Reshaping an antibody against a DUF3870 protein

An arginine sits on a helix of the DUF3870 domain-containing protein from Bacillota, offering a binder both a positive charge and a long side chain to lie against. Around it, helices and strands form the site addressed by this series of antibody Fv variants. All structures and binding effects described here came from computation, and none was measured.

The target sequence: MIGLKEYSDDTVYFISYAKLPAEIPAGNLHKVVGLGLIINKETGIIEDSSCTLLTEEAKDFLKQILIGHNLHENGIEPLVEKVKRRYHGLAQKAICVALKGTYERYHAWKEENHIK

The starting antibody: VH: QVQLQESGAGLVKPSETLSLTCGVAGGSLSGYSWSWIRQPPGKGLEWIGEIEDFGIKFYNPSLKSRVTISVDTSKSQFSLKLSSVTAADTAVYYCARSPGEDGPGKELDYWGQGTLVTVSS VL: DIQMTQSPSILSASVGDRVTITCRASQSDTSFLAWYQQKPGKAPTLVIYDDSNLGSGVPSRFSGTESGTEFTLTISSLQPDDFATYYCQQYYVGRSTFGQGTKLEIK

Here is the predicted structure of the unmutated complex.
């Protein structure tokens, strides 16, 4: 399996999910979007992201916005604002909610493990 | 079937710490989130907080300064401590389970029977 | 931050009636809502989760719907066993909020 991406031992992965706008769910199922972040816990830099969106272009577009951002210095709100400004798909609100949720899980994890 | 059971002192003096344990039988702690909820007599439900897999904790902001939730996986238990109690903390305390991080679900699908804790001098 | 307003506080109805209980979210950034039934002296039990899914063993006369920030629990034909207090719960990562409850009284 050539091409496996490597992440240092300083990175951690978090994901969260949000409900997509009501696009007539089949039966009792709801559509969700998941947004994961690979974060360097020492620097706060987002090194990579994952999203459950369907197209590779949308996934790559979100990576362009997210990668390199420093969560320790700037928090999550500048990223939320960029997504609101630049991503005009039906999933925009859900992506923003999931992005905030993933950040909140990372922050809570840092507090529990006494990481600055 | 998973079963949850609250235990702890039913009477606590003002300014002391309320301490409860929820025993979990018939299932694993792993893969789920575990919550504390309280209900003052004659009043509604108030979410206190939760602990997720891997120890991530979230607390109701109004209680966060006084609340600690912890887990003991070796005993299949999780616990609640609420410091500096007053009469306003008198309530029935419930423990409950919600689905893990597989998706957005945080519904409380299993509840303990509840235990009344009275704060009185 | 996010608040749930549940209405009505008390609802009186007869057996066979169609009844509706509503929860309204203060903001649109919450993901999902659940409904619980609580009988006197008992723990709450799950009725609806993820806005509209029936909990395990819940009769099909119960249903949940969502429109914007408004969530509705409906009982299509009220039965004597449905006397209880009902609570909505809005859940989001790091936060969960209950509505204040609706006491359903059967005449």
């Amino acid at each position: 399996m050539i091409g496996l991406k490597e992440y240092s031992d300083d990175t951690v992965y978090f994901i969260s999910y949000a409900k997509l706008p009501a696009e007539i769910p089949a039966g009792n199922l709801h559509k969700v979007v998941g947004l994961g972040l690979i974060i360097n816990k020492e620097t706060g830099i987002i090194e990579d992201s994952s999203c459950t969106l369907l197209t590779e272009e949308a996934k790559d577009f979100l990576k362009q916005i997210l990668i390199g951002h420093n969560l320790h210095e700037n928090g999550i709100e500048p990223l939320v604002e960029k997504v609101k400004r630049r991503y005009h798909g039906l999933a925009q609100k859900a992506i923003c909610v999931a992005l905030k949720g993933t950040y909140e899980r990372y922050h809570a994890w840092k507090e529990e493990n006494h990481i600055k | 079937q998973v079963q949850l059971q609250e235990s702890g002192a039913g009477l606590v003096k003002p300014s002391e710490t309320l301490s409860l344990t929820c025993g979990v039988a018939g299932g694993s702690l792993s893969g789920y989130s575990w919550s504390w909820i309280r209900q003052p007599p004659g009043k509604g439900l108030e979410w206190i907080g939760e602990i997720e897999d891997f120890g991530i904790k979230f607390y109701n902001p109004s209680l966060k300064s006084r609340v600690t939730i912890s887990v003991d996986t070796s005993k299949s238990q999780f616990s609640l401590k609420l410091s500096s109690v007053t009469a306003a903390d008198t309530a029935v305390y419930y423990c409950a389970r919600s689905p893990g991080e597989d998706g957005p679900g945080k519904e409380l699908d299993y509840w303990g029977q509840g235990t009344l804790v009275t704060v009185s001098s | 931050d996010i608040q749930m307003t549940q209405s009505p506080s008390i609802l009186s109805a007869s057996v066979g009636d169609r009844v509706t209980i509503t929860c309204r979210a203060s903001q649109s950034d919450t993901s999902f809502l659940a409904w619980y039934q609580q009988k006197p002296g008992k723990a709450p039990t799950l009725v609806i989760y993820d806005d509209s899914n029936l909990g395990s063993g819940v009769p099909s006369r119960f249903s949940g719907t969502e429109s914007g920030t408004e969530f509705t629990l409906t009982i299509s034909s009220l039965q004597p066993d449905d006397f209880a207090t009902y609570y909505c719960q809005q859940y989001y990562v790091g936060r969960s909020t209950f509505g204040q409850g609706t006491k359903l009284e059967i005449k």

Numbering runs sequentially along each chain and follows no antibody convention. That arginine, target R105, began in a salt bridge with heavy-chain E52. The heavy chain also reached the target's strand residues Y17 and V32, while the light chain met target K19, K93 and G101. Each mutant was compared with the working design, the best one up to that point.

The first mutant combined heavy-chain F58L and D102R. F58, in CDR-H2, lay against target E104, R105 and A108, while D102, in CDR-H3, grazed target Y17. The result was a large predicted loss, and the complex could not be modelled reliably. Leucine may have covered the helix less well than an aromatic ring, or the charge reversal may have been unwelcome.

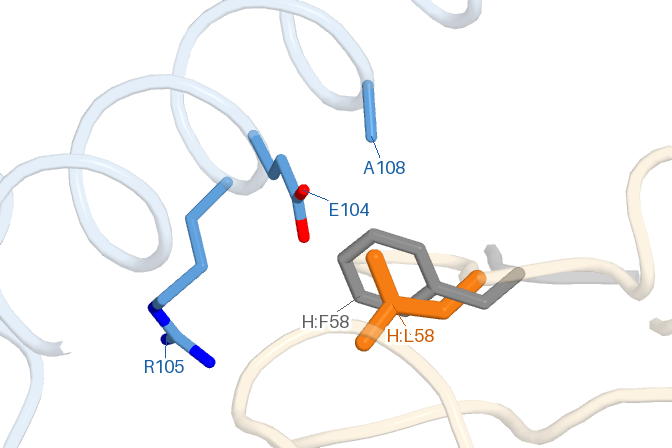
Heavy-chain F58L, with the old side chain in gray, the new one in orange, and target E104, R105 and A108 in blue. Here and below, any dashes link polar atoms that lie close in one sampled model; a bond that most other predictions lack is treated as absent in the text.

Heavy-chain E52R reversed the charge of the CDR-H2 residue paired with target R105. On its own, it brought a large predicted loss. No dependable pose emerged, but the likely reason was simple: an attraction between opposite charges had become a repulsion between arginines.

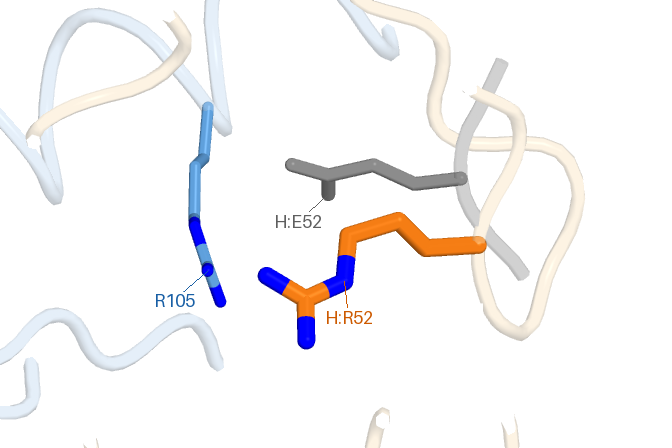
Heavy-chain E52R beside target R105.

In CDR-H3, heavy-chain G103V and P104K replaced a glycine that skimmed target Y17 and a proline that rested on target Y17 and V32. Predicted binding was essentially unchanged. The valine brushed V32, and the lysine kept the Y17 contact while bringing its positive charge near target R105. Light-chain T30 also settled against target K93, so small benefits and costs may have cancelled.

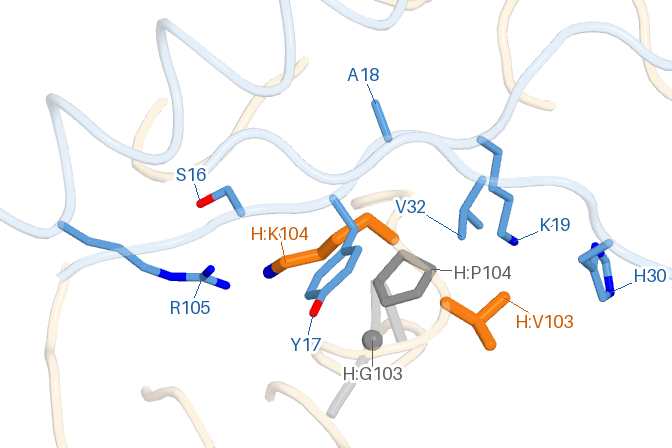
Heavy-chain P104K and G103V, with target residues including Y17, V32 and R105.

Heavy-chain E101D shortened a CDR-H3 residue in faint contact with target Y17 and R105, and light-chain Y92N changed a CDR-L3 residue with no consistent partner. The pair gave neither a predicted gain nor a loss. The aspartate had no lasting contact and the asparagine just reached target V97, suggesting that both positions were peripheral in this pose.

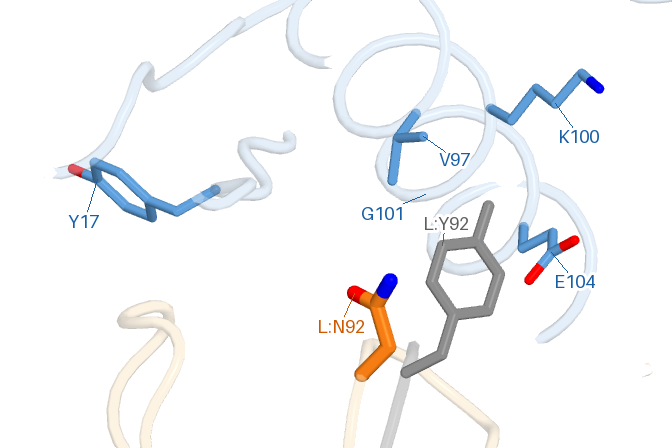
Light-chain Y92N with target Y17, V97, K100, G101 and E104.

Heavy-chain E52S and P104L altered the partner of target R105 and the proline lying on target Y17 and V32. A large predicted loss followed, with no trustworthy structure. Serine cannot form a salt bridge, so the missing acid was a plausible cause, consistent with E52R, although the leucine may have contributed.

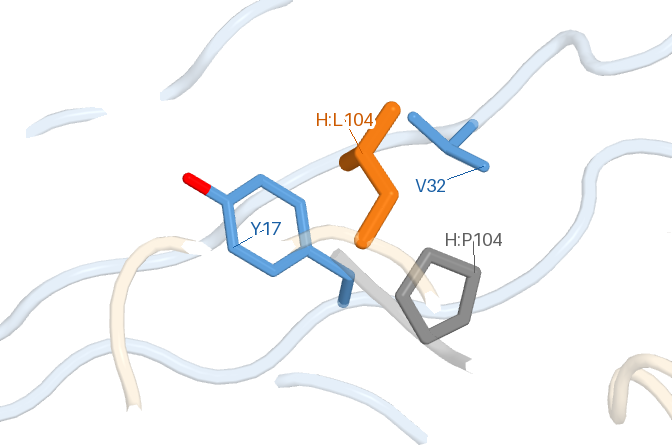
Heavy-chain P104L with target Y17 and V32.

Heavy-chain F58Y added a hydroxyl to the ring covering target E104, R105 and A108. It came with light-chain S31W, in CDR-L1, where the backbone hydrogen-bonded to target K19. The prediction stayed about level. The tyrosine packed only against A108, while the tryptophan kept the backbone bond, which needs no particular side chain. Heavy-chain P104 left target V32, but new packing may have compensated: heavy-chain I56 met target A108, and light-chain T30 and F32 met target K93 and A18, respectively.

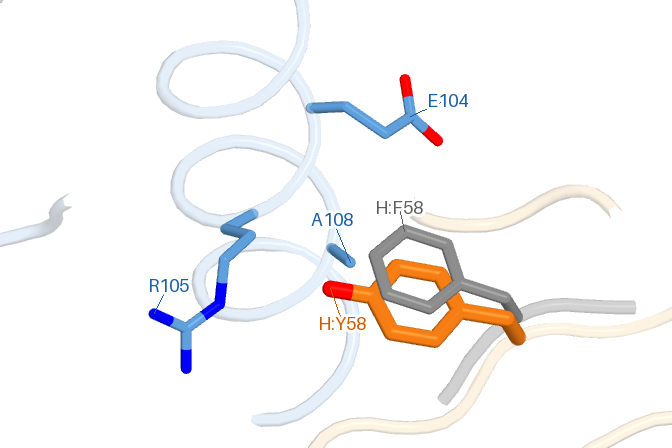
Heavy-chain F58Y with target E104, R105 and A108.

The same heavy-chain F58Y was then paired with light-chain D29L, at a CDR-L1 aspartate that lightly touched target K93. This time there was a large predicted loss, and the antibody could not be placed with confidence. Because the tyrosine had been tolerated alongside a different mutation, suspicion fell on exchanging an acid for a hydrophobic residue near a lysine.

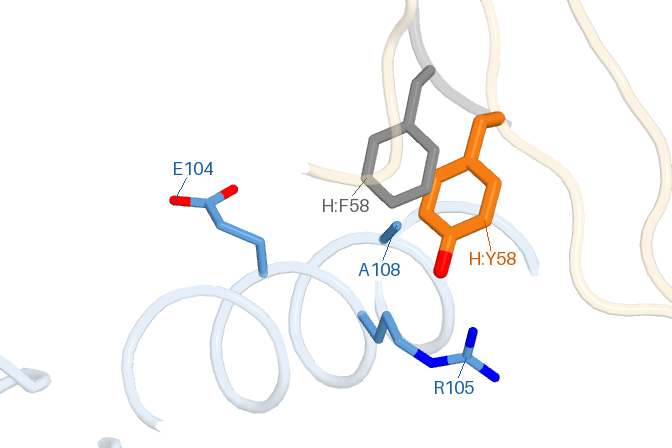
Heavy-chain F58Y in this pairing, shown with target E104, R105 and A108.

Heavy-chain G55Y and light-chain D29V changed residues with only glancing contacts, to target E112 and K93 respectively. The predicted loss was large, and no reliable pose was available to explain it. Removing the aspartate was again a candidate, though a bulky tyrosine might also have strained CDR-H2 where glycine had allowed flexibility.

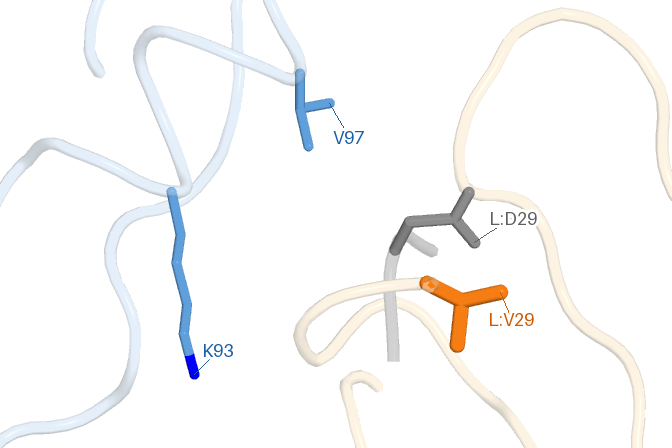
Light-chain D29V with target K93 and V97.

Light-chain V93G removed the CDR-L3 side chain that sat against target G101. It produced a predicted loss and left the binding geometry uncertain. A glycine in a helix leaves a shallow hollow on the surface, and the valine had probably filled it in a way that another glycine could not.

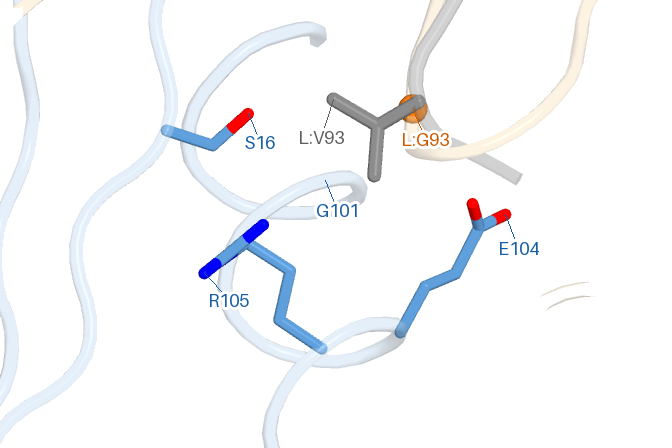
Light-chain V93G with target S16, G101, E104 and R105.

Heavy-chain F58T put a small polar residue in place of the ring on target E104, R105 and A108, while light-chain D29E lengthened the acid near target K93. Together they gave a predicted loss, without a convincing model of the complex. Since the charge was preserved, reduced packing by threonine was a reasonable explanation, but the longer acid could also have fitted poorly.

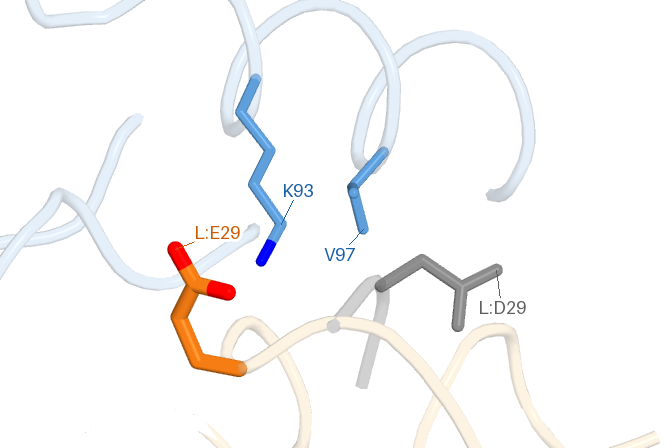
Light-chain D29E laid onto the earlier design's pose, with target K93 and V97.

Heavy-chain G103R and light-chain S31V replaced the glycine grazing target Y17 and the serine whose backbone bonded to target K19. This mutant showed a predicted gain and replaced the starting antibody as the working design. The arginine still only brushed Y17, but the valine's backbone now bonded to target K93. That switch suggested that CDR-L1 had shifted toward a helix, although neither mutation could be credited separately.

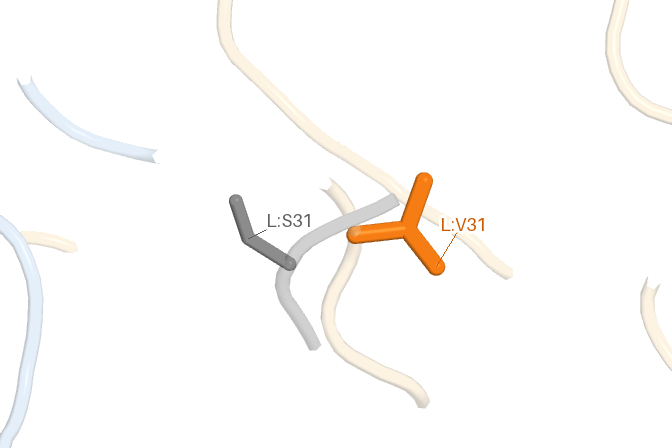
Light-chain S31V, with the old binder laid onto the new pose.

On that background came light-chain F32Q and D50Y. F32, in CDR-L1, now lay against target K93 and V97, and D50, in CDR-L2, formed a salt bridge with target K19. The outcome was a predicted gain, and both mutations joined the working design. The glutamine made only slight contact with V97, while the tyrosine lay along K19 and hydrogen-bonded to its backbone. Light-chain T30 also gained packing against target C96 and K100, and light-chain framework residue E66 paired with target K93. Tyrosine suits a lysine's long hydrocarbon stem, and the smaller glutamine may have let its neighbors approach, but their contributions were not separated.

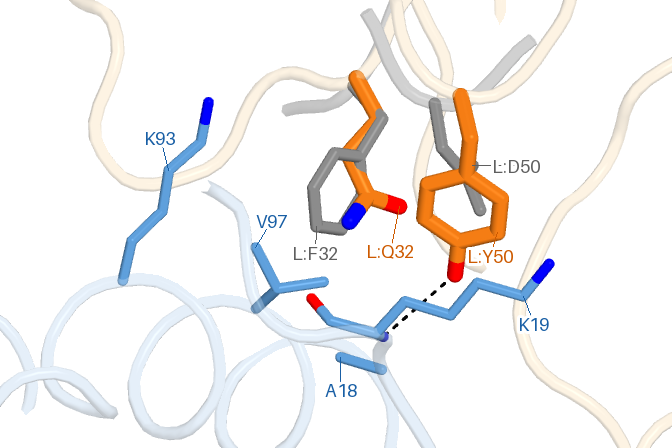
Light-chain F32Q and D50Y with target A18, K19, K93 and V97.

Heavy-chain R103M took the charge off the CDR-H3 residue at the edge of target Y17. Predicted binding held steady, and the working design kept its arginine. Methionine made the same marginal contact, which implied that a positive charge mattered little here.

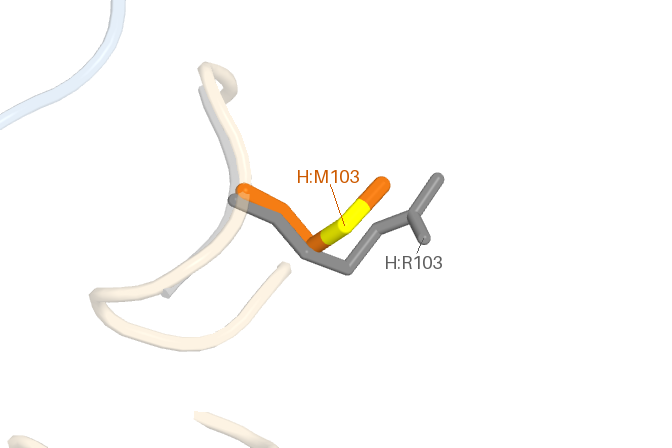
A close view of heavy-chain R103M.

Light-chain D29W changed an aspartate that by now packed against target K84 and formed a salt bridge with it, despite lying near the negative charge of target E81. The mutation led to a predicted loss. The tryptophan rested on target K93 and V97 instead, and light-chain S28 lost its backbone hydrogen bond to K93. The added hydrophobic contact apparently did not repay the polar interactions it displaced.

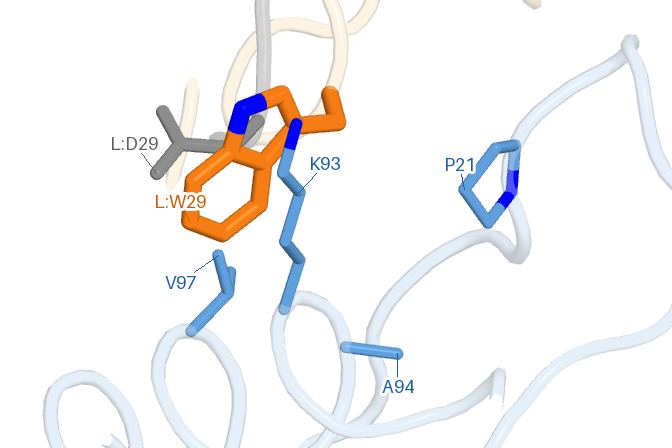
Light-chain D29W with target P21, K93, A94 and V97, the old binder laid onto the new pose.

Heavy-chain K57R exchanged one basic residue for another in CDR-H2, where the lysine now only skirted target A108 and E112. There was no appreciable predicted change, so the lysine stayed. The arginine did form a salt bridge with E112, but such pairs at an interface's rim compete with water, which may explain the lack of benefit.

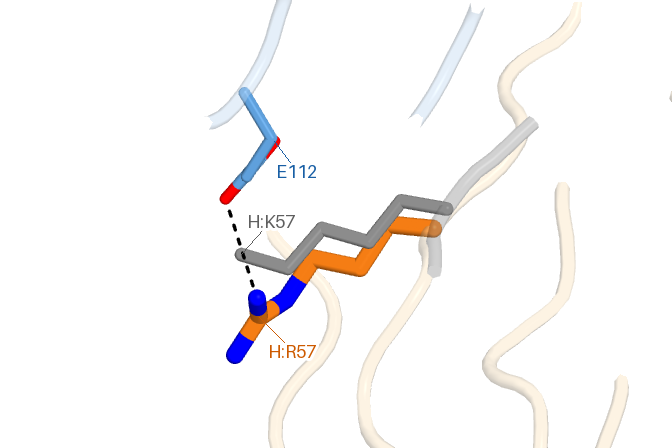
Heavy-chain K57R beside target E112.

Heavy-chain F58Y returned alongside heavy-chain P104T. The phenylalanine still covered target E104, R105 and A108, and the proline now nestled against target Y17, A18, K19 and V32. The combination registered a predicted loss. Tyrosine retained only A108 and threonine scarcely reached Y17, although light-chain T30 and N53 gained packing on target V80 and H30, respectively. Thinner heavy-chain packing was the likely cost, but both positions had tolerated changes in the earlier background, so neither could be singled out.

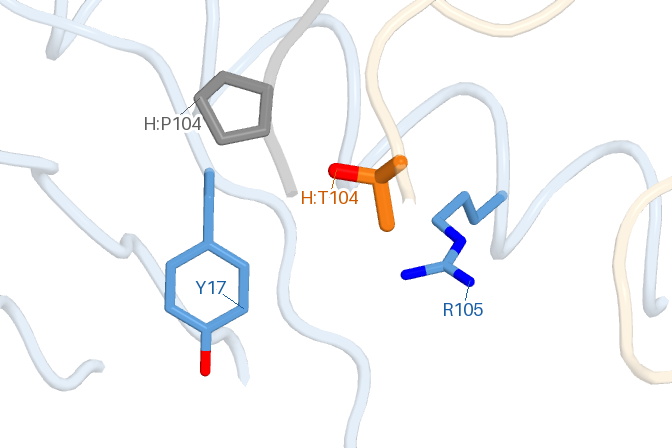
Heavy-chain P104T with target Y17 and R105, the old binder laid onto the new pose.

Light-chain V31S restored the original serine at the CDR-L1 position whose backbone bonded to target K93. It yielded a predicted gain and was carried into the working design. The backbone bond remained, and neighboring light-chain T30 picked up packing against target V80. A smaller, polar side chain may have let the loop settle more comfortably. Whatever valine had contributed when it arrived with heavy-chain G103R, it was not needed for the K93 bond in this background.

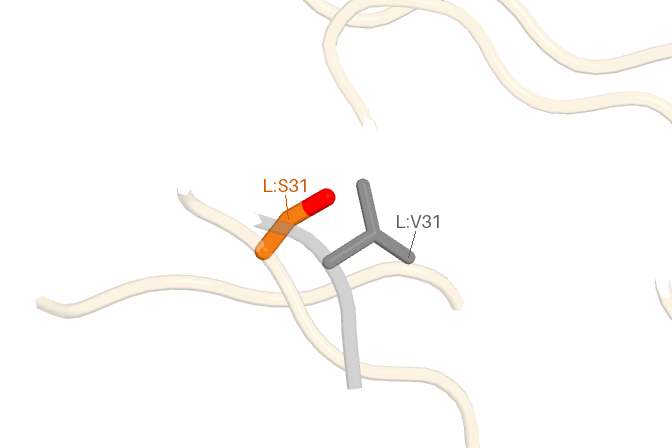
A close view of light-chain V31S.

That mutant was the best of the series, with a large predicted gain over the start and an interface modelled with moderate confidence. It differed from the starting antibody by heavy-chain G103R and light-chain F32Q and D50Y.

The final antibody: VH: QVQLQESGAGLVKPSETLSLTCGVAGGSLSGYSWSWIRQPPGKGLEWIGEIEDFGIKFYNPSLKSRVTISVDTSKSQFSLKLSSVTAADTAVYYCARSPGEDRPGKELDYWGQGTLVTVSS VL: DIQMTQSPSILSASVGDRVTITCRASQSDTSQLAWYQQKPGKAPTLVIYYDSNLGSGVPSRFSGTESGTEFTLTISSLQPDDFATYYCQQYYVGRSTFGQGTKLEIK

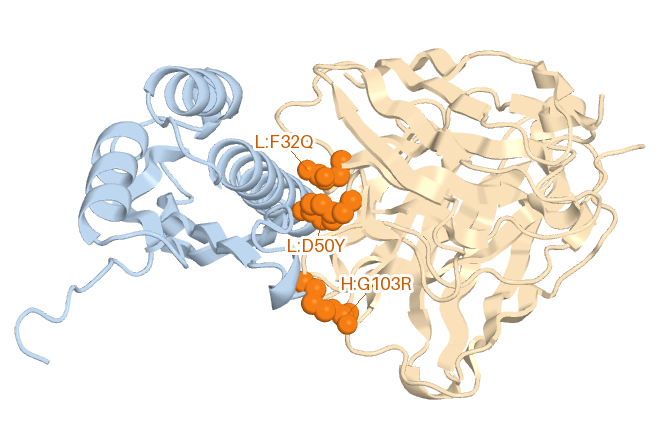
The whole final complex, with the target in pale blue, the antibody in pale orange and the side chains that differ from the start as orange spheres.

Around target R105, the predictions favored acidic partners surrounded by close packing. Heavy-chain E52 supplied a salt bridge, joined in the final model by heavy-chain E101. Phenylalanine at heavy-chain 58 covered target E104, R105 and A108, with tyrosine tolerated in only one pairing, and valine at light-chain 93 sat over target G101. On the strands, proline at heavy-chain 104 gave broad contact, though a mutant carrying lysine there had held level.

Elsewhere on the light chain, the predictions favored aspartate at 29 facing target K84, a small serine at 31, and glutamine at 32 together with tyrosine at 50, which lay against target K19. Target K93 was held by the backbones of light-chain S28 and S31 and by the acids of light-chain D51 and E66. The changes to avoid, by the same predictions, were removing or reversing the charge of heavy-chain E52, stripping the side chain from light-chain V93, making light-chain D29 hydrophobic and, on the evidence of paired mutations only, giving up the aromatic ring at heavy-chain 58.